# Replacing residues in a nanobody against a phasin domain

The nanobody in this study covers a largely helical surface of a phasin domain-containing protein from Betaproteobacteria. Exposed leucine, methionine and valine side chains lie there among polar and charged groups. The nanobody meets them with its three complementarity-determining regions (CDR1, CDR2 and CDR3) and part of its framework.

Target sequence: MSGWIGNSQAPEAVAEEATLSRFLEVGLQPVEARVAALERHGTDWLHTLIEEICEVEPPDAPNPAELAAWWGDLRANYTQWNQHLMQATLTLHEERQAEPISRFIGECPWRPLVDVARDVRAEVADAR

Starting nanobody: QVKLQESGGGLVQPGGSLRLSCASSVPVSSLNNVGWYRQAPGKQRELVAGIVDYGQTFYADSVKGRFTISRDDAKNTVFLQMNSLTTEDTAVYYCNANLLEGSRLRLYWGQGTQVTVSS

Predicted starting complex, target first:
Amino acid sequence: MSGWIGNSQAPEAVAEEATLSRFLEVGLQPVEARVAALERHGTDWLHTLIEEICEVEPPDAPNPAELAAWWGDLRANYTQWNQHLMQATLTLHEERQAEPISRFIGECPWRPLVDVARDVRAEVADAR
Amino acid sequence: QVKLQESGGGLVQPGGSLRLSCASSVPVSSLNNVGWYRQAPGKQRELVAGIVDYGQTFYADSVKGRFTISRDDAKNTVFLQMNSLTTEDTAVYYCNANLLEGSRLRLYWGQGTQVTVSS
């Protein structure tokens, strides 16, 4: 994998990693932990993060429990698409069939995963 | 920065076994996914096994039933157990992992470890 990943660390990039790690790690925890995180940190960071990286609409005026449930559902959706990406990559590499990864690119709501899928497809197309 | 270091490669006879290790400089529980890739001489690099989050494992058909990917959070390491090896498994094996950082997915590669299956 080349070209699109990583650069010199900036202080803000490190701070952003802590926020994203919270989404992924706490999203796997029981709903009570997600509620506690929302009560402690507010909800704006979650909405801002998700708007940046995922094509999904948040619930209309949710209470903390509803938002925590949505967060958990969204985290599970991310895992399912991450699994689809892994399978599409296997099919591309082993069978040289690009249809599954091209379908993934058209359907996946997670922009970071789509970016990886595009890089993977391009790398195989360029290699001979 | 995440650093991945492979080990466990070497020379083995057909039918033998090896266990590859990928040591991570960060908790392996924080990695989005981990894959083992291989590149044989004159061939493109290919994914042979992957693990997503804590959950599902994936295998190329050519290694299914012979290779097992696993992670050990206490050792901060991802493993590839390779059994019933054949000469067609000869390759450099690479560990790859990714982590969502900012709005981008950052990918990390190890330097590779040579596996040679020869009688």

All structures and binding effects described here are inferred by computation rather than measured. Residues are numbered sequentially along each chain, not by an antibody scheme.

At the outset, CDR1, CDR2 and the framework follow the target's helical stretch from Arg75 to Glu94, while CDR3 reaches the target's Leu20, Glu52 and Val116. Each variant is built from the running best and compared with it, beginning with the starting nanobody.

## Serine 103 to glycine and arginine 106 to lysine

Should serine 103 be changed to glycine and arginine 106 to lysine, predicted recognition of the target will continue essentially unaltered. In CDR3, Ser103 hydrogen bonds to the target's Glu52, whereas glycine only grazes the nearby surface. Neither residue at 106 makes a lasting contact. The hydrogen bond appears dispensable, and the running best stands.

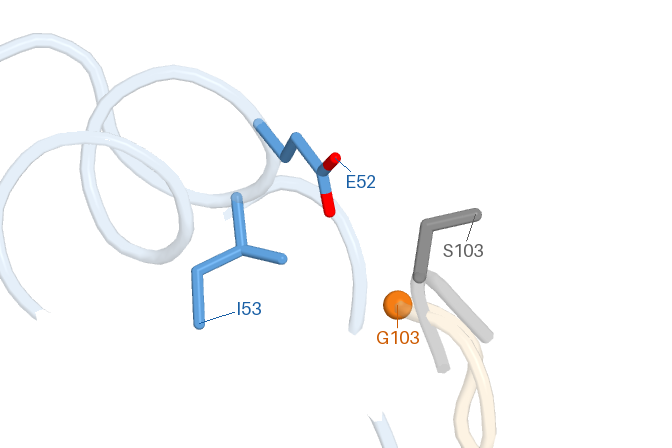
Serine 103 to glycine beside the target's Glu52 and Ile53, with the old side chain in gray, the new residue in orange and the target's residues in blue. Each close-up shows one of several predicted models, with close polar atoms joined by dashes; the text counts only contacts that most of the models share.

## Phenylalanine 58 to leucine and arginine 104 to serine

Changing phenylalanine 58 to leucine and arginine 104 to serine leaves predicted binding about the same. Phe58, in CDR2, lies against the target's Gln83, Met86, Gln87 and Leu90, and leucine preserves all of this except the Gln83 contact. In CDR3, Arg104 has no steady partner, and serine merely brushes the target's Leu20. Neither replacement is kept.

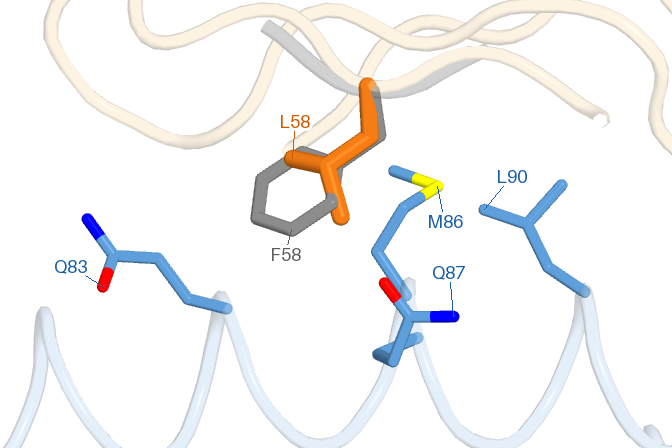
Phenylalanine 58 to leucine, with the target's Gln83, Met86, Gln87 and Leu90.

## Leucine 100 to isoleucine

In terms of binding the target, leucine 100 to isoleucine is expected to make the binder far inferior to the running best. Leu100, in CDR3, rests on a nonpolar patch formed by the target's Leu20, Leu24 and Pro112. The variant cannot be placed reliably on the target, so no new contacts explain why such a conservative replacement costs so much. Leucine stays.

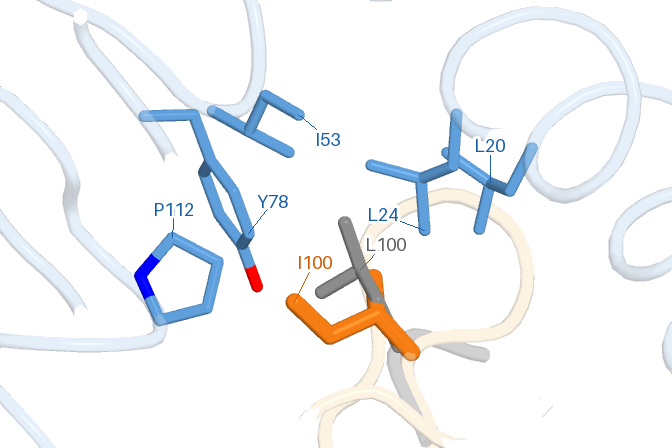
Leucine 100 to isoleucine, overlaid on the earlier design's pose near the target's Leu20, Leu24 and Pro112.

## Phenylalanine 58 to leucine alone

Relative to the running best, phenylalanine 58 to leucine gives a roughly equivalent predicted binder. Leucine again covers the target's Met86, Gln87 and Leu90, and the binder's Asp53 settles against the target's Thr79. Nonpolar cover seems to suffice at 58 without an aromatic ring, but with no gain, phenylalanine remains.

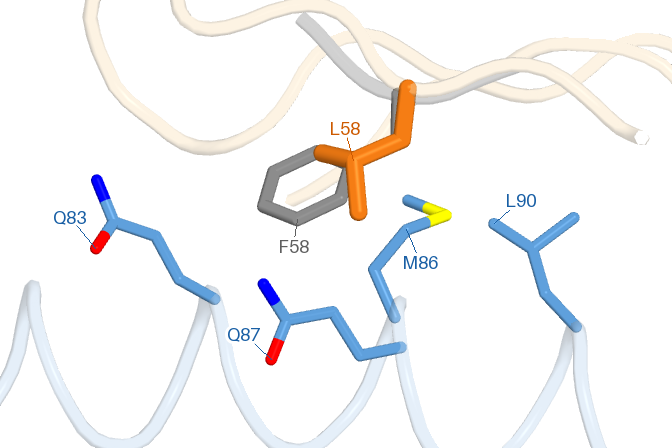
Phenylalanine 58 to leucine as a single replacement, beside the target's Gln83, Met86, Gln87 and Leu90.

## Asparagine 32 to serine and glycine 50 to proline

Should asparagine 32 become serine and glycine 50 become proline, predicted recognition will deteriorate sharply. Asn32, in CDR1, hydrogen bonds to the target's Tyr78 and Asn82, which the shorter serine scarcely reaches. In CDR2, Gly50 skims the target's Met86, while proline presses against it and restricts the backbone. Either replacement could be responsible, and both are discarded.

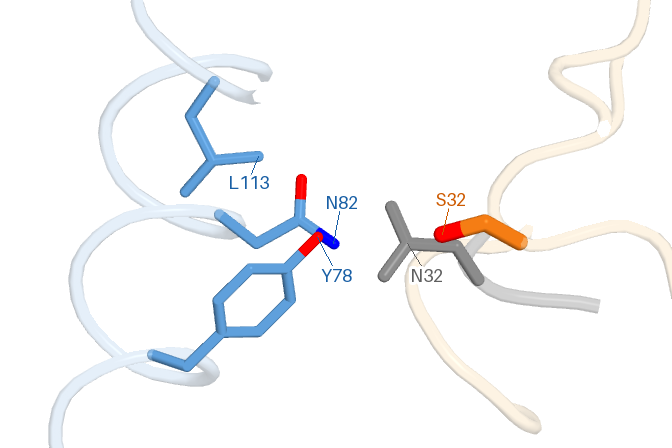
Asparagine 32 to serine, with the target's Tyr78, Asn82 and Leu113.

## Glutamate 101 to lysine

Glutamate 101 to lysine greatly weakens predicted binding. Glu101, in CDR3, lies against the target's like-charged Glu17, so reversing its charge might seem helpful. Yet the variant finds no dependable binding position, and the original contacts do not explain the loss. Glutamate is retained.

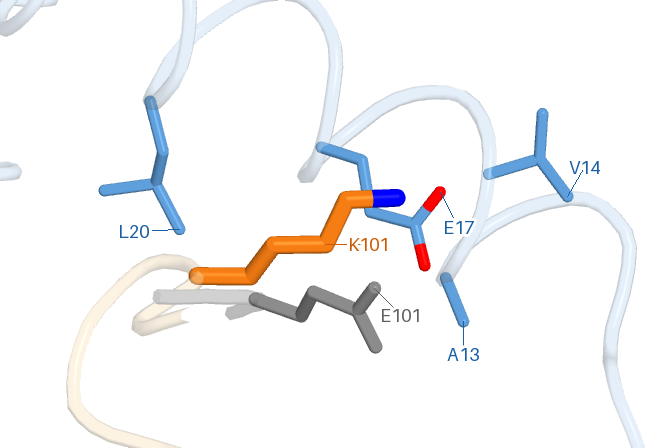
Glutamate 101 to lysine, overlaid on the earlier design's pose near the target's Val14, Glu17 and Leu20.

## Leucine 107 to arginine

In terms of modelled binding, leucine 107 to arginine makes the binder superior to the running best. Leu107, in CDR3, has no steady contact with the target. Arginine lies against the target's Val116 and forms a salt bridge with its Glu123. A long side chain with a positive tip probably suits this spot because it can cross nonpolar surface to reach an acid. This variant becomes the running best.

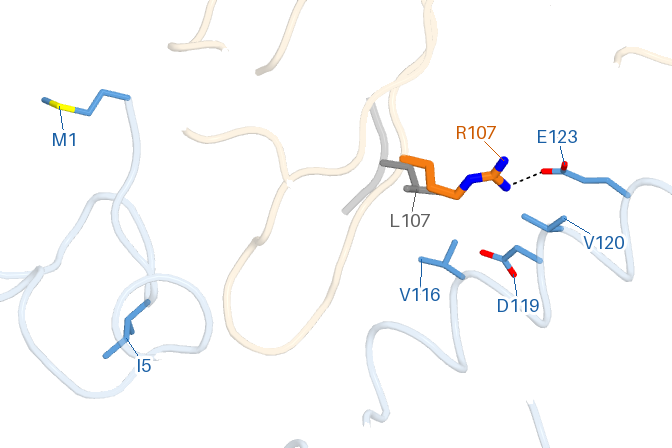
Leucine 107 to arginine, with the target's Val116, Asp119, Val120 and Glu123.

## Arginine 107 to lysine

Relative to the running best, arginine 107 to lysine makes an approximately equivalent predicted binder. Lysine keeps the salt bridge to the target's Glu123 but loses contact with Val116, and CDR1 gives up some contact with the target's Tyr78 and Asn82. This suggests that the charge pairing matters more than the Val116 contact. Arginine stays.

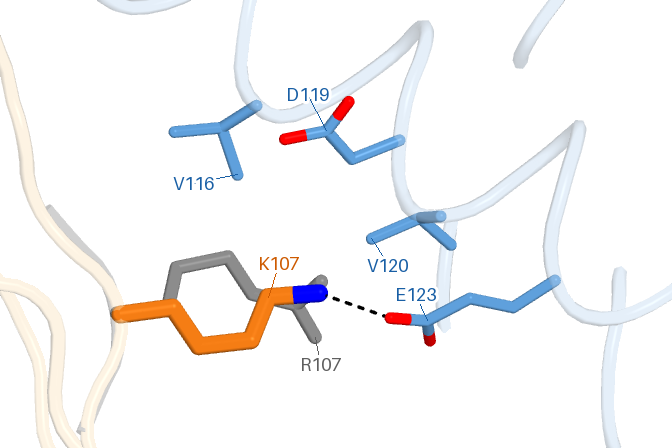
Arginine 107 to lysine, with the target's Val116, Asp119, Val120 and Glu123.

## Glycine 50 to leucine and glutamine 56 to tyrosine

Should glycine 50 become leucine and glutamine 56 become tyrosine, recognition is predicted to deteriorate severely. In the running best, Gly50 sits just within reach of the target's Met86, and Gln56, also in CDR2, hydrogen bonds to the target's Gln83. The variant yields no trustworthy complex. Crowding at 50 and loss of the hydrogen bond are both possible causes, and the pair is dropped.

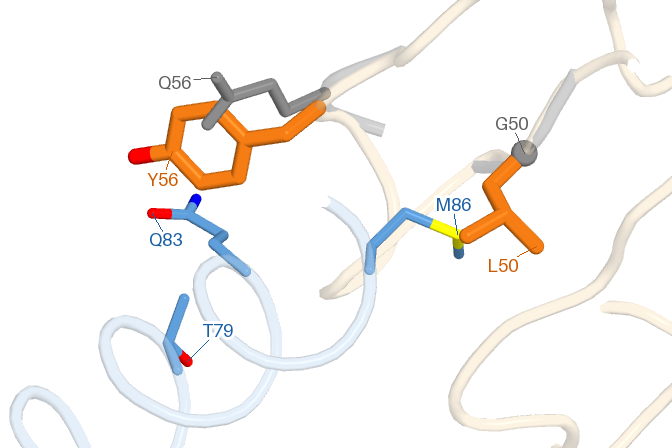
Glycine 50 to leucine and glutamine 56 to tyrosine, overlaid on the earlier design's pose by the target's Thr79, Gln83 and Met86.

## Glycine 50 to tyrosine and glycine 102 to valine

Changing glycine 50 to tyrosine and glycine 102 to valine markedly weakens predicted binding. Tyr50 meets the target's Met86, and Val102, in CDR3, forms a backbone hydrogen bond with the target's Leu20, where each glycine makes only glancing contact. However, the binder's Asn32 loses packing with the target's Tyr78, and framework contacts with the target's His93 rearrange. Added bulk may shift the binder, though the two effects cannot be separated. Both glycines stay.

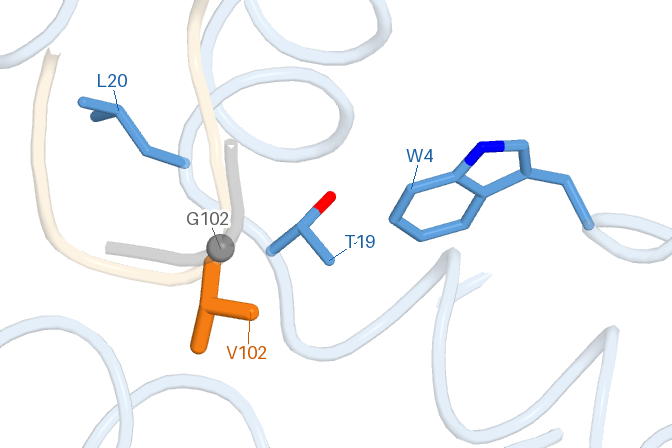
Glycine 102 to valine, with the target's Trp4, Thr19 and Leu20.

## Valine 34 to phenylalanine and tyrosine 54 to tryptophan

For binding the target, valine 34 to phenylalanine with tyrosine 54 to tryptophan is expected to leave the binder on par with the running best. Position 34, in CDR1, hardly reaches the target's Met86 with either side chain. In CDR2, tryptophan rests against the target's Leu28 just as tyrosine does. The larger side chains find no new partners and are not carried forward.

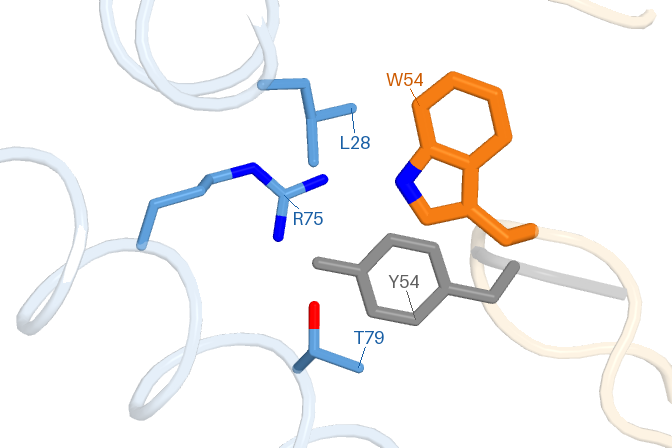
Tyrosine 54 to tryptophan, with the target's Leu28, Arg75 and Thr79.

## Aspartate 53 to glutamate and serine 103 to leucine

Relative to the running best, aspartate 53 to glutamate with serine 103 to leucine makes a better predicted binder. Glu53 keeps aspartate's salt bridge to the target's Arg75 and hydrogen bond to Thr79, and its longer side chain also hydrogen bonds to the target's Asn82. Ser103 contacts the target's Glu52, whereas leucine spreads across Thr19, Glu52 and Ile53. Framework contacts around the target's His93 and Glu94 also shift. Extra polar reach and broader nonpolar cover may both contribute, and the pair enters the running best.

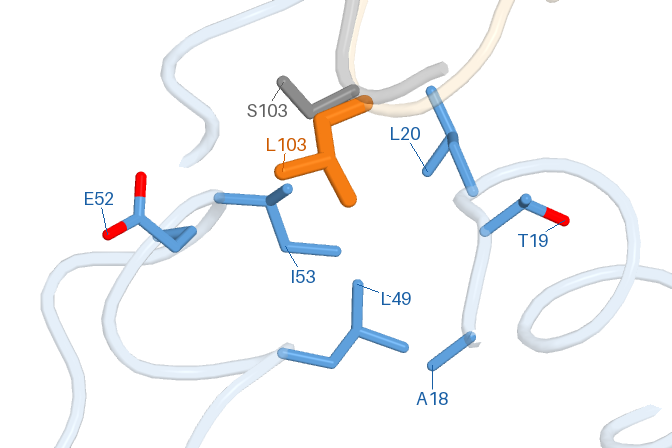
Serine 103 to leucine, with the target's Thr19, Leu20, Leu49, Glu52 and Ile53.

## Leucine 100 to valine and leucine 103 to glutamine

Should leucine 100 become valine and leucine 103 become glutamine, predicted recognition will remain much the same. Valine keeps contact with the target's Leu20 and Ser21 but falls short of Leu24. Glutamine hydrogen bonds to the target's Thr19 and still touches Ile53, so position 103 need not be nonpolar. Because valine branches near the backbone as isoleucine does, such branching alone cannot explain the earlier loss at 100. Both leucines remain.

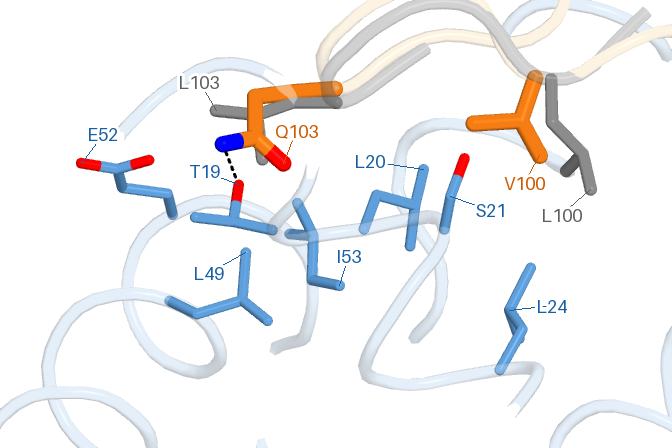
Leucine 100 to valine and leucine 103 to glutamine, with the target's Thr19, Leu20, Ser21, Leu24 and Ile53.

## Glycine 50 to aspartate

Glycine 50 to aspartate strongly weakens predicted binding. It puts a charged side chain against the target's nonpolar Met86, while the binder's Asn33 and Gln44 lose hydrogen bonds to the target's Asn82 and Arg96, respectively. This variant isolates position 50. Since the proline, leucine and tyrosine variants also fare badly, lack of room is a likelier common cause than charge. Glycine is kept.

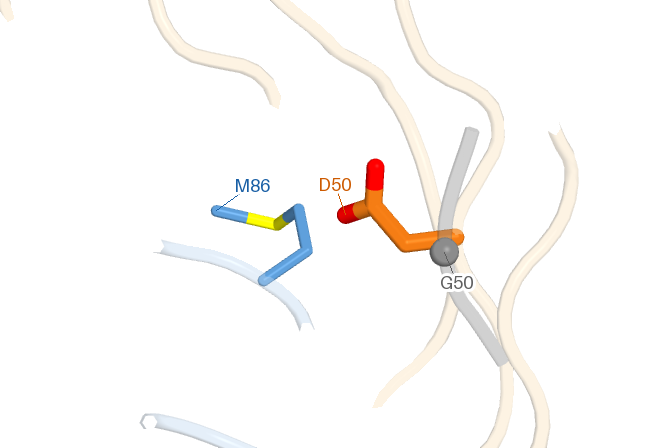
Glycine 50 to aspartate beside the target's Met86.

## Asparagine 32 to threonine and arginine 107 to histidine

In terms of predicted binding, asparagine 32 to threonine with arginine 107 to histidine makes the binder far inferior to the running best. Threonine loses the hydrogen bonds to the target's Tyr78 and Asn82. Histidine, shorter than arginine and usually uncharged, touches the target's Asp119 but gives up Val116 and the Glu123 salt bridge. The share of each loss is unknown, and neither replacement is adopted.

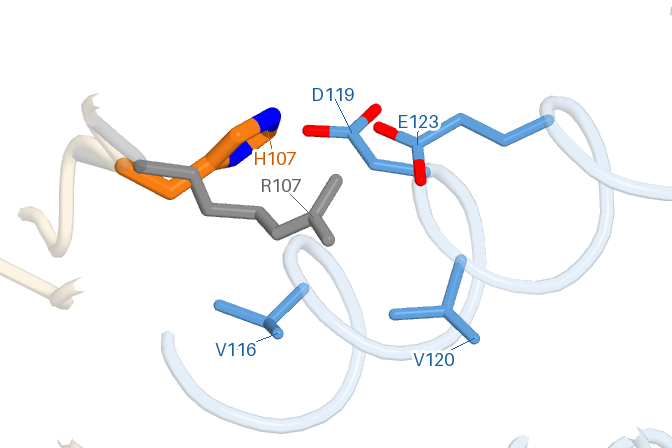
Arginine 107 to histidine, with the target's Val116, Asp119, Val120 and Glu123.

## Tyrosine 59 to tryptophan and arginine 107 to leucine

Relative to the running best, tyrosine 59 to tryptophan with arginine 107 to leucine gives a poorer predicted binder. Position 59, in CDR2, only brushes the target's Leu90 with either ring. Leucine touches the target's Val116 and Asp119 but cannot form the Glu123 salt bridge, and the binder's Gln44 leaves the target's Ala127. The missing bridge is the likely cause, since the earlier leucine to arginine replacement helps on its own. The running best stands.

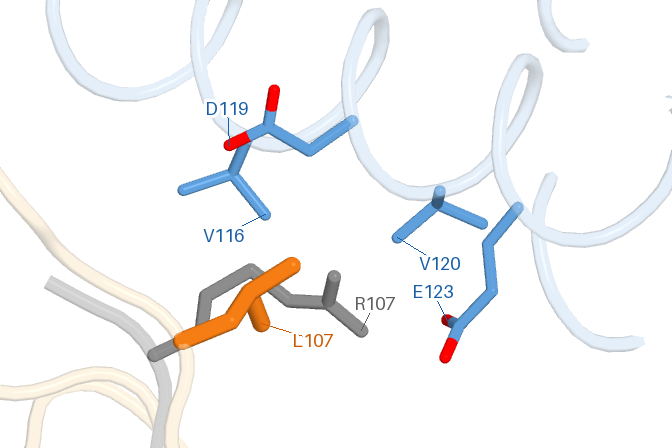
Arginine 107 to leucine, with the target's Val116, Asp119, Val120 and Glu123.

## Isoleucine 51 to glutamine and tyrosine 59 to threonine

Should isoleucine 51 become glutamine and tyrosine 59 become threonine, recognition is expected to continue largely unaltered. Before and after, these CDR2 positions only skim the target's Met86 and Leu90, respectively. Their marginal role in the interface probably explains the tolerance, and neither replacement is kept.

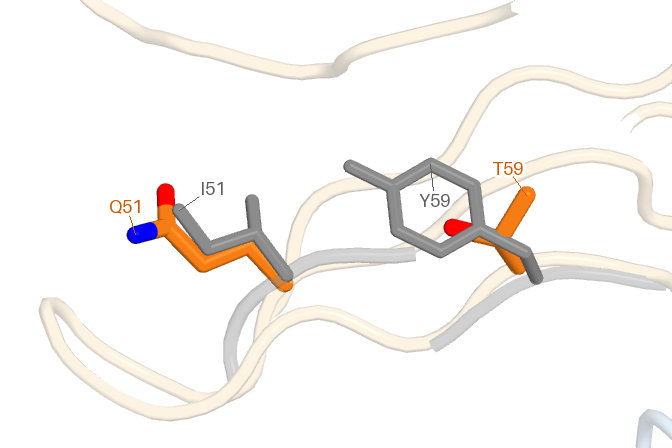
Isoleucine 51 to glutamine and tyrosine 59 to threonine, with no target residue near enough to be drawn.

## Phenylalanine 58 to tyrosine

Phenylalanine 58 to tyrosine leaves predicted binding essentially unchanged. The ring still covers the target's Gln83, Met86 and Gln87 but loses Leu90, and the binder's Gln56 loses its hydrogen bond to the target's Gln83. The added hydroxyl brings no evident benefit, so phenylalanine stays.

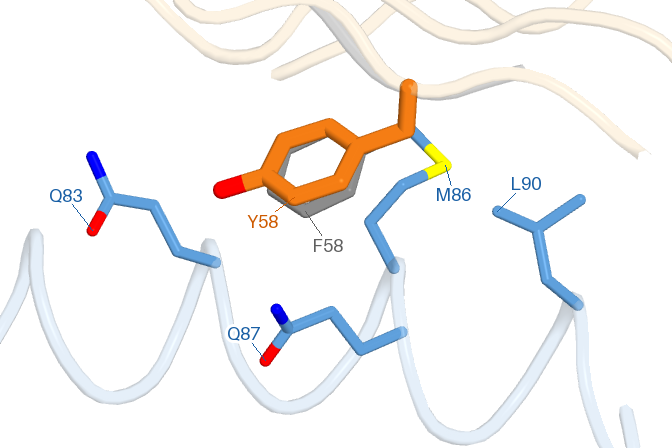
Phenylalanine 58 to tyrosine, with the target's Gln83, Met86, Gln87 and Leu90.

## The resulting nanobody and the target's preferences

The best design overall carries leucine 107 to arginine, aspartate 53 to glutamate and serine 103 to leucine. It is predicted to bind far better than the starting nanobody, and its interface is modelled with confidence.

Final nanobody: QVKLQESGGGLVQPGGSLRLSCASSVPVSSLNNVGWYRQAPGKQRELVAGIVEYGQTFYADSVKGRFTISRDDAKNTVFLQMNSLTTEDTAVYYCNANLLEGLRLRRYWGQGTQVTVSS

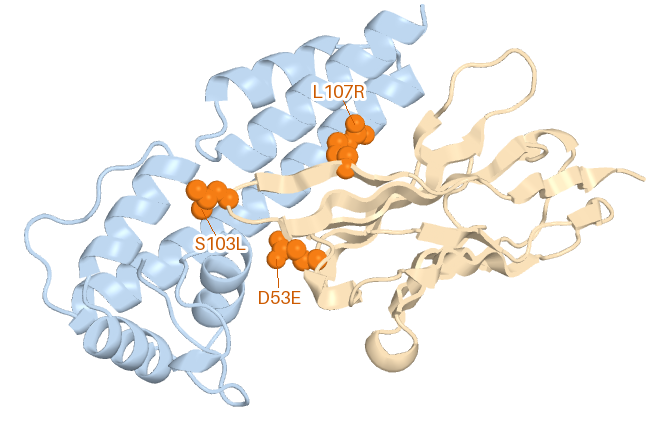
The whole final complex, with the target in pale blue, the binder in pale orange and the side chains that differ from the start as orange spheres.

Along the target's long helix, the predictions favor polar partners at one end and nonpolar cover in the middle. The binder's Asn32, Asn33 and Glu53 bond to the target's polar cluster of Arg75, Tyr78, Thr79 and Asn82. The binder's Leu47, Val52 and Phe58 cover the target's surface around Met86 and Leu90, with leucine or tyrosine also acceptable at 58.

In CDR3, the predictions favor a long, positive side chain at 107, arginine or lysine, to pair with the target's Glu123. The binder's Leu100 and Leu105 cover the target's nonpolar surface around Leu20 and Val116. Position 103 is permissive, and the gain seen with leucine there comes together with Glu53.

Above all, the predictions argue against a side chain at binder position 50, where glycine appears to leave room for the target's Met86. They also disfavor isoleucine at 100, lysine at 101 and loss of the positive charge at 107. Serine and threonine at 32 are suspect too, although each is tested only alongside another replacement.